# Changes to a minibinder against CbpM

The target is the chaperone modulatory protein CbpM from Acetobacteraceae.

Target sequence: MITLETLCVRIGNVPVADVQEWIDSDWLRPEGARGHYLFREIDEARAHLIRELREDMGINDEGMPVILSLLDQLYAARRQMRRLREAISVPRENELRSRVRALLASMHD

Starting binder: MKTKKERRRELLAALAKEIREYRKEKKEGKALLAESTGSEEIAKEYFKDIDELEKRLIKALKEVIKN

Structure prediction before any mutation:
Amino acid sequence: MITLETLCVRIGNVPVADVQEWIDSDWLRPEGARGHYLFREIDEARAHLIRELREDMGINDEGMPVILSLLDQLYAARRQMRRLREAISVPRENELRSRVRALLASMHD
Amino acid sequence: MKTKKERRRELLAALAKEIREYRKEKKEGKALLAESTGSEEIAKEYFKDIDELEKRLIKALKEVIKN
């Protein structure tokens, strides 16, 4: 985990006030409280994304929560699809798992 | 050094790639669920919200890019 000052440097020397604004707007949700925030790798990745959307795509304050919400939903749906694939593929018996793998291999070649 | 225009283009390409991967995973998941359950209708119902999410994301990105 890293501090607010370290995060600001890592994401391209973004002013601390800007990142604090993102936290206040619920765009970024680190652990801890004002003056004592701790950022995980996922928080750092999100901060990079917010900076890129803002600076490289020109997304304004009204559009940012919409885009971030849709991306969050996309990644949640990807996790759901992964869980579905794992649940169907978990064998009650080893033979089932082997048959599914063989079927997928023959269909994609 | 990369220009702002080049960085914007790269970010758009990365987002497009994420959407293409989502579409591929969705297609594969639908096929697997339909095969496992013996019902395309169950698979369609399970993936209904996931299909709608793709449409909403693409629409939102197009609106943001439009200027």
């Amino acid at each position: 985990m890293i501090t607010l000052e370290t995060l600001c440097v890592r994401i391209g020397n973004v002013p601390v006030a800007d990142v604090q604004e993102w936290i206040d707007s619920d765009w970024l949700r680190p652990e801890g409280a004002r003056g004592h925030y701790l950022f995980r790798e996922i928080d750092e990745a999100r901060a990079h994304l917010i900076r890129e959307l803002r600076e490289d795509m020109g997304i304004n304050d009204e559009g940012m929560p919409v885009i971030l919400s849709l991306l969050d939903q996309l990644y949640a749906a990807r996790r759901q699809m992964r869980r579905l694939r794992e649940a169907i593929s978990v064998p009650r018996e080893n033979e089932l798992r082997s048959r599914v793998r063989a079927l997928l291999a023959s269909m994609h070649d | 050094m990369k220009t702002k225009k080049e960085r914007r283009r790269e970010l758009l390409a990365a987002l497009a790639k994420e959407i293409r991967e989502y579409r591929k995973e969705k297609k594969e998941g639908k096929a697997l669920l339909a095969e496992s359950t013996g019902s395309e209708e169950i698979a369609k119902e399970y993936f209904k919200d996931i299909d709608e999410l793709e449409k909403r994301l693409i629409k939102a990105l197009k609106e943001v890019i439009k200027n």

All structures, and all verdicts on whether a change strengthens, weakens or preserves binding, are computed rather than measured.

## Round 1: K4R and K26E

K4R with K26E is predicted to reduce affinity sharply. In the starting design, our first baseline, K4 only grazes target E55, while K26 rests against target M81. The variant cannot be placed reliably on the target, so its contacts offer no explanation.

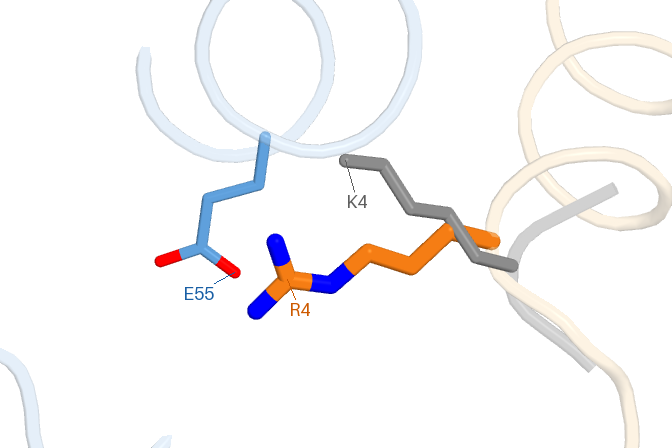
K4R near target E55, overlaid on the baseline pose, with the old side chain gray, the new one orange and the target's residues blue. The close-ups each come from a single predicted structure, whose polar contacts are dashed; the description keeps to bonds found in a majority of the models.

## Round 2: R56S

Modelled engagement of the target wanes with R56S. Binder R56 lies against target L70, and serine is probably too short to replace arginine's long hydrocarbon stem. The variant has no dependable pose to confirm this.

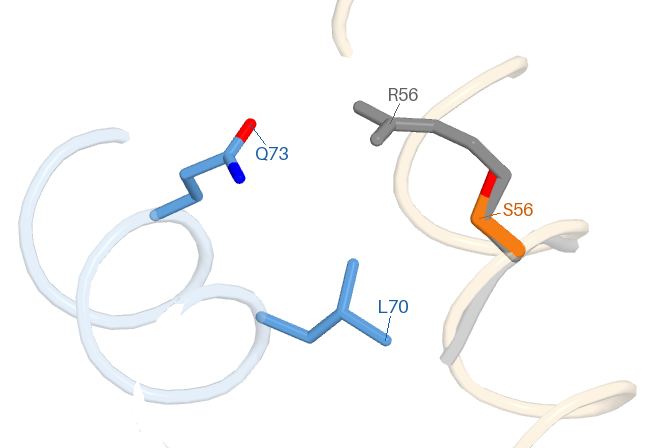
R56S overlaid on the baseline pose, with target L70 and Q73.

## Round 3: E21N and Y22F

Here E21N and Y22F raise predicted binding, and both enter the baseline. Binder position 21 skims target R78 before and after. F22 keeps tyrosine's contacts with target L74, A77, R78 and M81, and binder Y46 gains a hydrogen bond to target Q80. The largely nonpolar patch may prefer a ring without a hydroxyl, though the two changes cannot be credited separately.

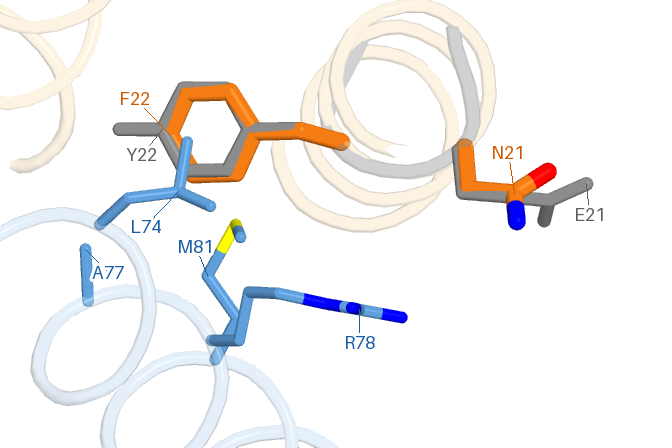
Y22F and E21N with target L74, A77, R78 and M81, the old binder overlaid on the new pose.

## Round 4: F22L and L61I

In predicted binding, F22L with L61I is a large step backward from the baseline. F22 covers the patch around target L74 and M81, whereas binder L61 has no consistent partner. Leucine may fill that patch less well than a ring, but the variant's placement is uncertain and L61I could contribute.

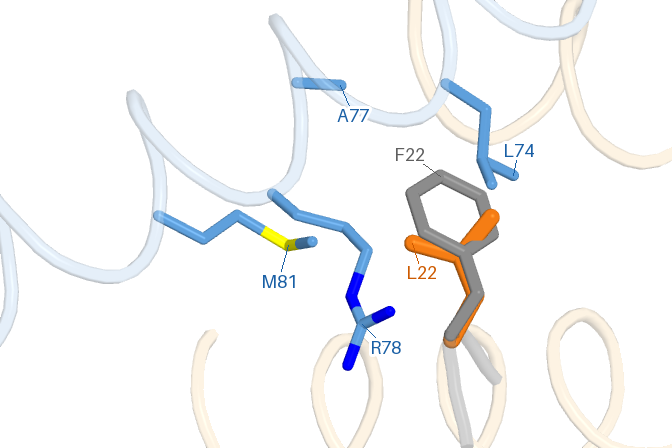
F22L overlaid on the baseline pose, with target L74, A77, R78 and M81.

## Round 5: A14K and S36A

A14K with S36A is computed to enhance affinity, and both are carried forward. Where A14 has no stable contact, K14 forms a salt bridge with target E52. Binder position 36 stays against target I88, and K26 picks up contact with target M81. The new charge pair may help, as may placing nonpolar, helix-favoring alanine beside isoleucine.

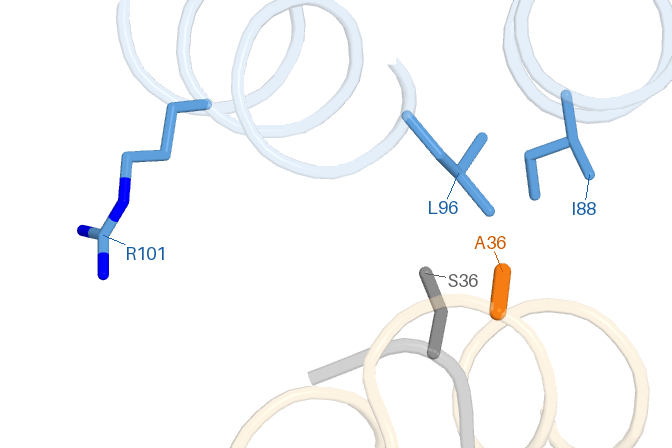
S36A with target I88, L96 and R101.

## Round 6: L33W

Predicted engagement falls steeply with L33W. Tryptophan still meets target L84, but binder A36 loses target I88, and binder E18 loses its hydrogen bond to target Y75. The bulky ring plausibly disturbs the surrounding fit.

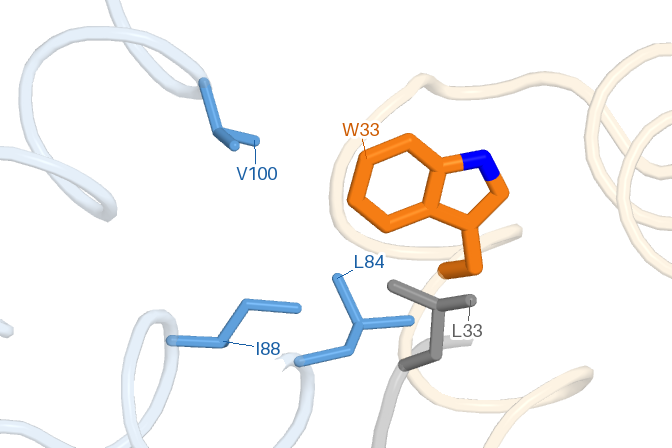
L33W with target L84, I88 and V100.

## Round 7: E25D and L53A

Here E25D and L53A greatly lower computed binding. D25 keeps the salt bridge to target R78 but no longer reaches target M81. Binder A53 retains target Q73 and gives up L70, and the bond from E18 to target Y75 disappears. Both side chains shorten, so lost packing at either could be responsible.

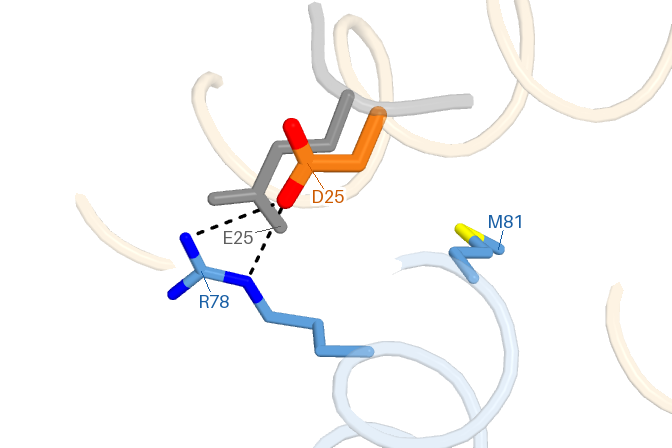
E25D with target R78 and M81.

## Round 8: L12F and R56N

For modelled binding, L12F with R56N is a major setback. Binder position 12 moves from target M57 to I59, while position 56 leaves target L70 and only brushes Q73. The whole binder shifts, with L11 trading target E52 and L53 for I67. The larger ring, the missing arginine or both may unseat it.

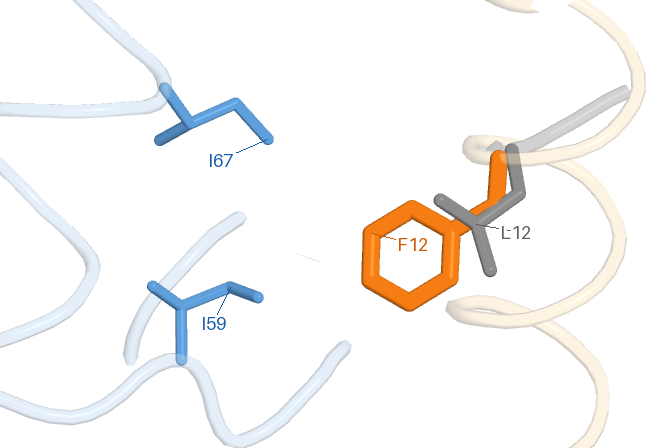
L12F with target I59 and I67, the old binder overlaid on the new pose.

## Round 9: E25A

E25A is predicted to be strongly affinity-reducing. Alanine still touches target M81 but cannot form glutamate's salt bridge with target R78. Binder R8 also loses its hydrogen bond to the backbone of target M57. Because the change comes alone, it suggests that the charge pair matters considerably.

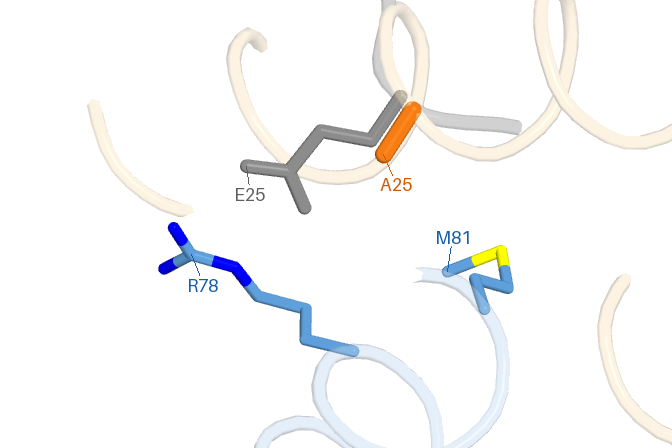
E25A with target R78 and M81.

## Round 10: L57H

Computed engagement drops sharply with L57H. Histidine sits against the same target leucines as L57, namely L70, L71 and L74, while binder R8 loses its bond to the target backbone. The likely problem is chemistry: a polar ring is costly to bury among hydrocarbon side chains.

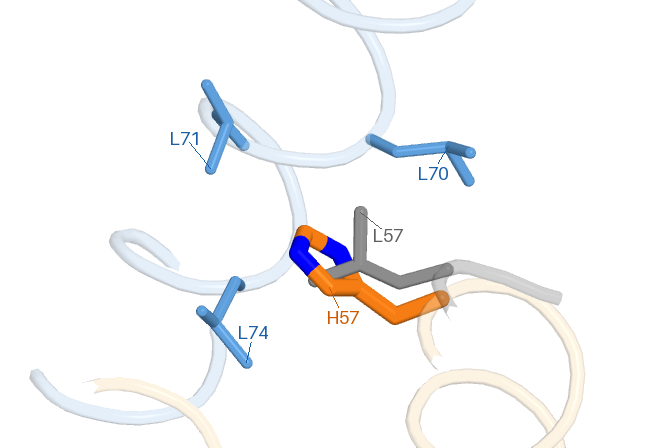
L57H with target L70, L71 and L74.

## Round 11: L53F

Here L53F keeps predicted binding about steady, and the baseline retains leucine. The ring keeps target Q73 and exchanges L70 for L74. Binder L61 and I65 gain packing while F22, R56 and L57 each lose some, so the effects may cancel.

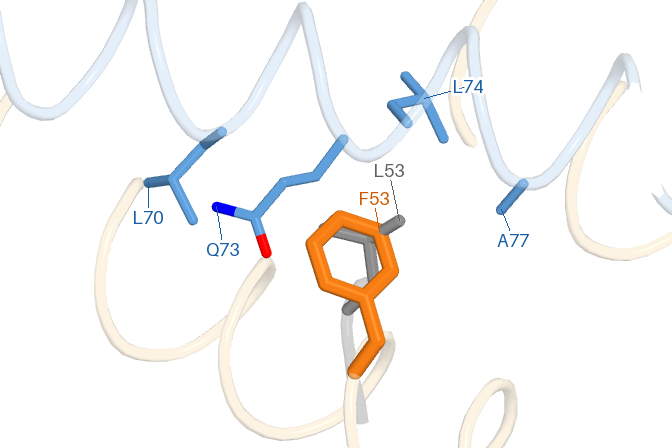
L53F with target L70, Q73, L74 and A77.

## Round 12: L11A and F22Y

In expected binding, L11A with F22Y is a step backward. Binder L11 spans target E52, L53 and M57, but alanine reaches only M57. Y22 keeps the same partners as F22. Lost packing at position 11 is a plausible cause, although the restored hydroxyl may also cost something.

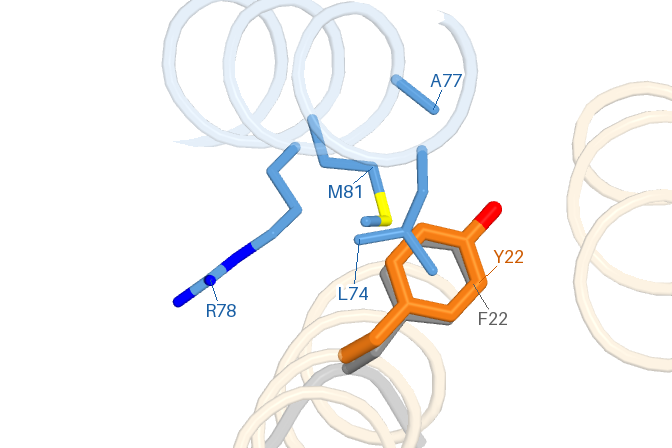
F22Y with target L74, A77, R78 and M81.

## Round 13: L33G

The prediction for L33G is a large loss of affinity. Glycine gives up target L84 and only skirts V100 and L104. Binder F47 also loses target L84, and A36 leaves target I88 for R97 and V100. Glycine may both leave a gap and loosen the helix. Together with L33W, this suggests that the site prefers a medium-sized hydrophobic residue.

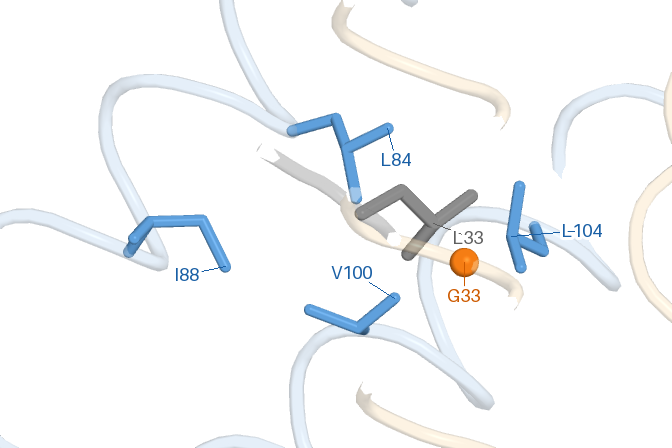
L33G with target L84, I88, V100 and L104.

## Round 14: R8M and V64F

With R8M and V64F, modelled engagement is essentially unchanged, and neither is kept. M8 stays against target D56 but lacks arginine's hydrogen bond to the M57 backbone. Binder position 64 switches from target M57 and I59 to E62, G63 and V66. The changes may each be tolerated, or they may offset one another.

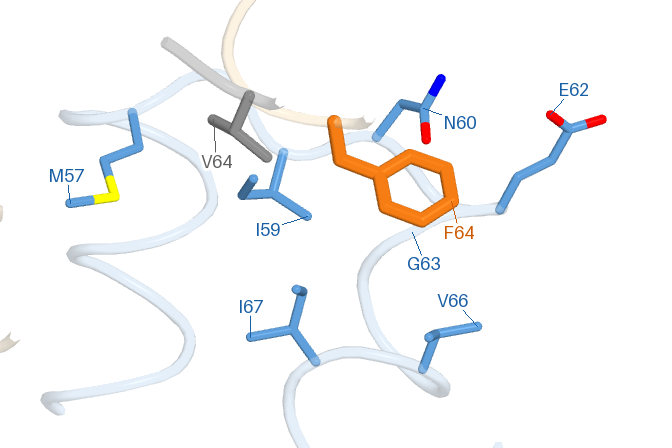
V64F with target residues including M57, I59, E62, G63 and V66.

## Round 15: R7K and K14N

Here R7K and K14N lower predicted binding. K7 still touches target D56 but, despite its positive charge, loses the salt bridge. N14 gives up the bridge to target E52, and another between binder E28 and target R85 also disappears. Weaker charge pairing probably explains the decline, though each change's share is unknown.

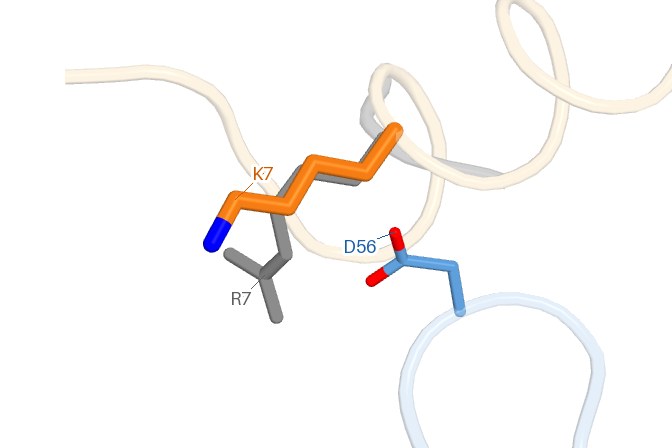
R7K with target D56.

## Round 16: L15P and I42K

In computed binding, L15P with I42K falls far behind the baseline. Binder L15 rests on target M57, while I42 has no lasting target contact. No trustworthy pose emerges for the variant. Proline likely disrupts the binder's first helix, but an effect of I42K cannot be excluded.

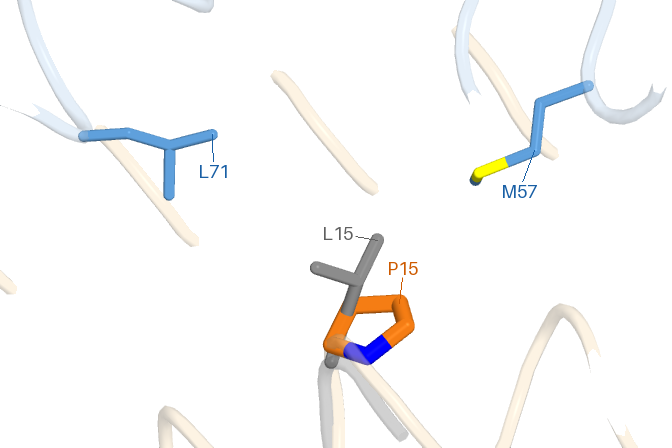
L15P with target M57 and L71.

## Round 17: V64L

V64L is predicted to enhance affinity and joins the baseline. Valine touches target M57 and I59, whereas leucine keeps only M57. Binder K4 gains packing against target D56, and binder R56 gains a hydrogen bond to target Q73. Meanwhile, R8 loses target D56 and its bond to the M57 backbone, and F22 loses target R78. The longer side chain may seat the binder better, but these mixed contacts do not clearly explain the gain.

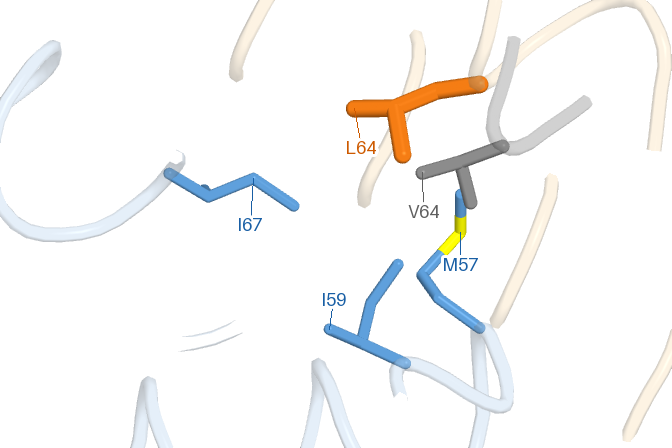
V64L with target M57, I59 and I67.

## The resulting design

The best design overall carries A14K, E21N, Y22F, S36A and V64L, and its predicted binding is far better than that of the start.

Final binder: MKTKKERRRELLAKLAKEIRNFRKEKKEGKALLAEATGSEEIAKEYFKDIDELEKRLIKALKELIKN

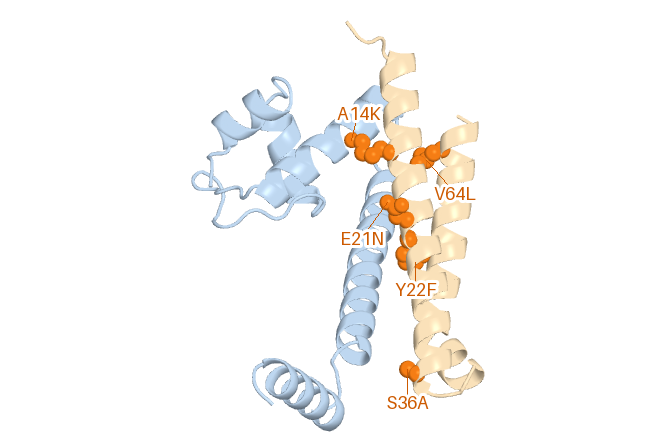
The final complex, with the target pale blue, the binder pale orange and side chains that differ from the start as orange spheres.

## What CbpM wants from a binder

The predictions favor two helices that present a continuous hydrophobic face. Binder leucines 11, 12 and 64 gather around target M57, while L15 and L57 cover target L70, L71 and L74 between them. Phenylalanine at binder position 22 suits target L74, A77 and M81, with F47 and I50 also meeting M81. Beside target L84 and I88, the favored pairing is leucine at 33 and alanine at 36.

Around this face, the models favor complementary charges: binder R7 with target D56, and binder E18 and E25 with target R78, plus E28 with target R85. K14 can pair with target E52, although that bridge is not among the final model's contacts. Arginine at binder position 56 supplies both packing against target L70 and a hydrogen bond to Q73.

Single changes argue against tryptophan or glycine at binder position 33, histidine at 57, alanine at 25 and serine at 56. Paired changes caution, less specifically, against shrinking residues 11, 22 or 25, losing the salt bridges at 7 and 14, or placing proline within an interface helix.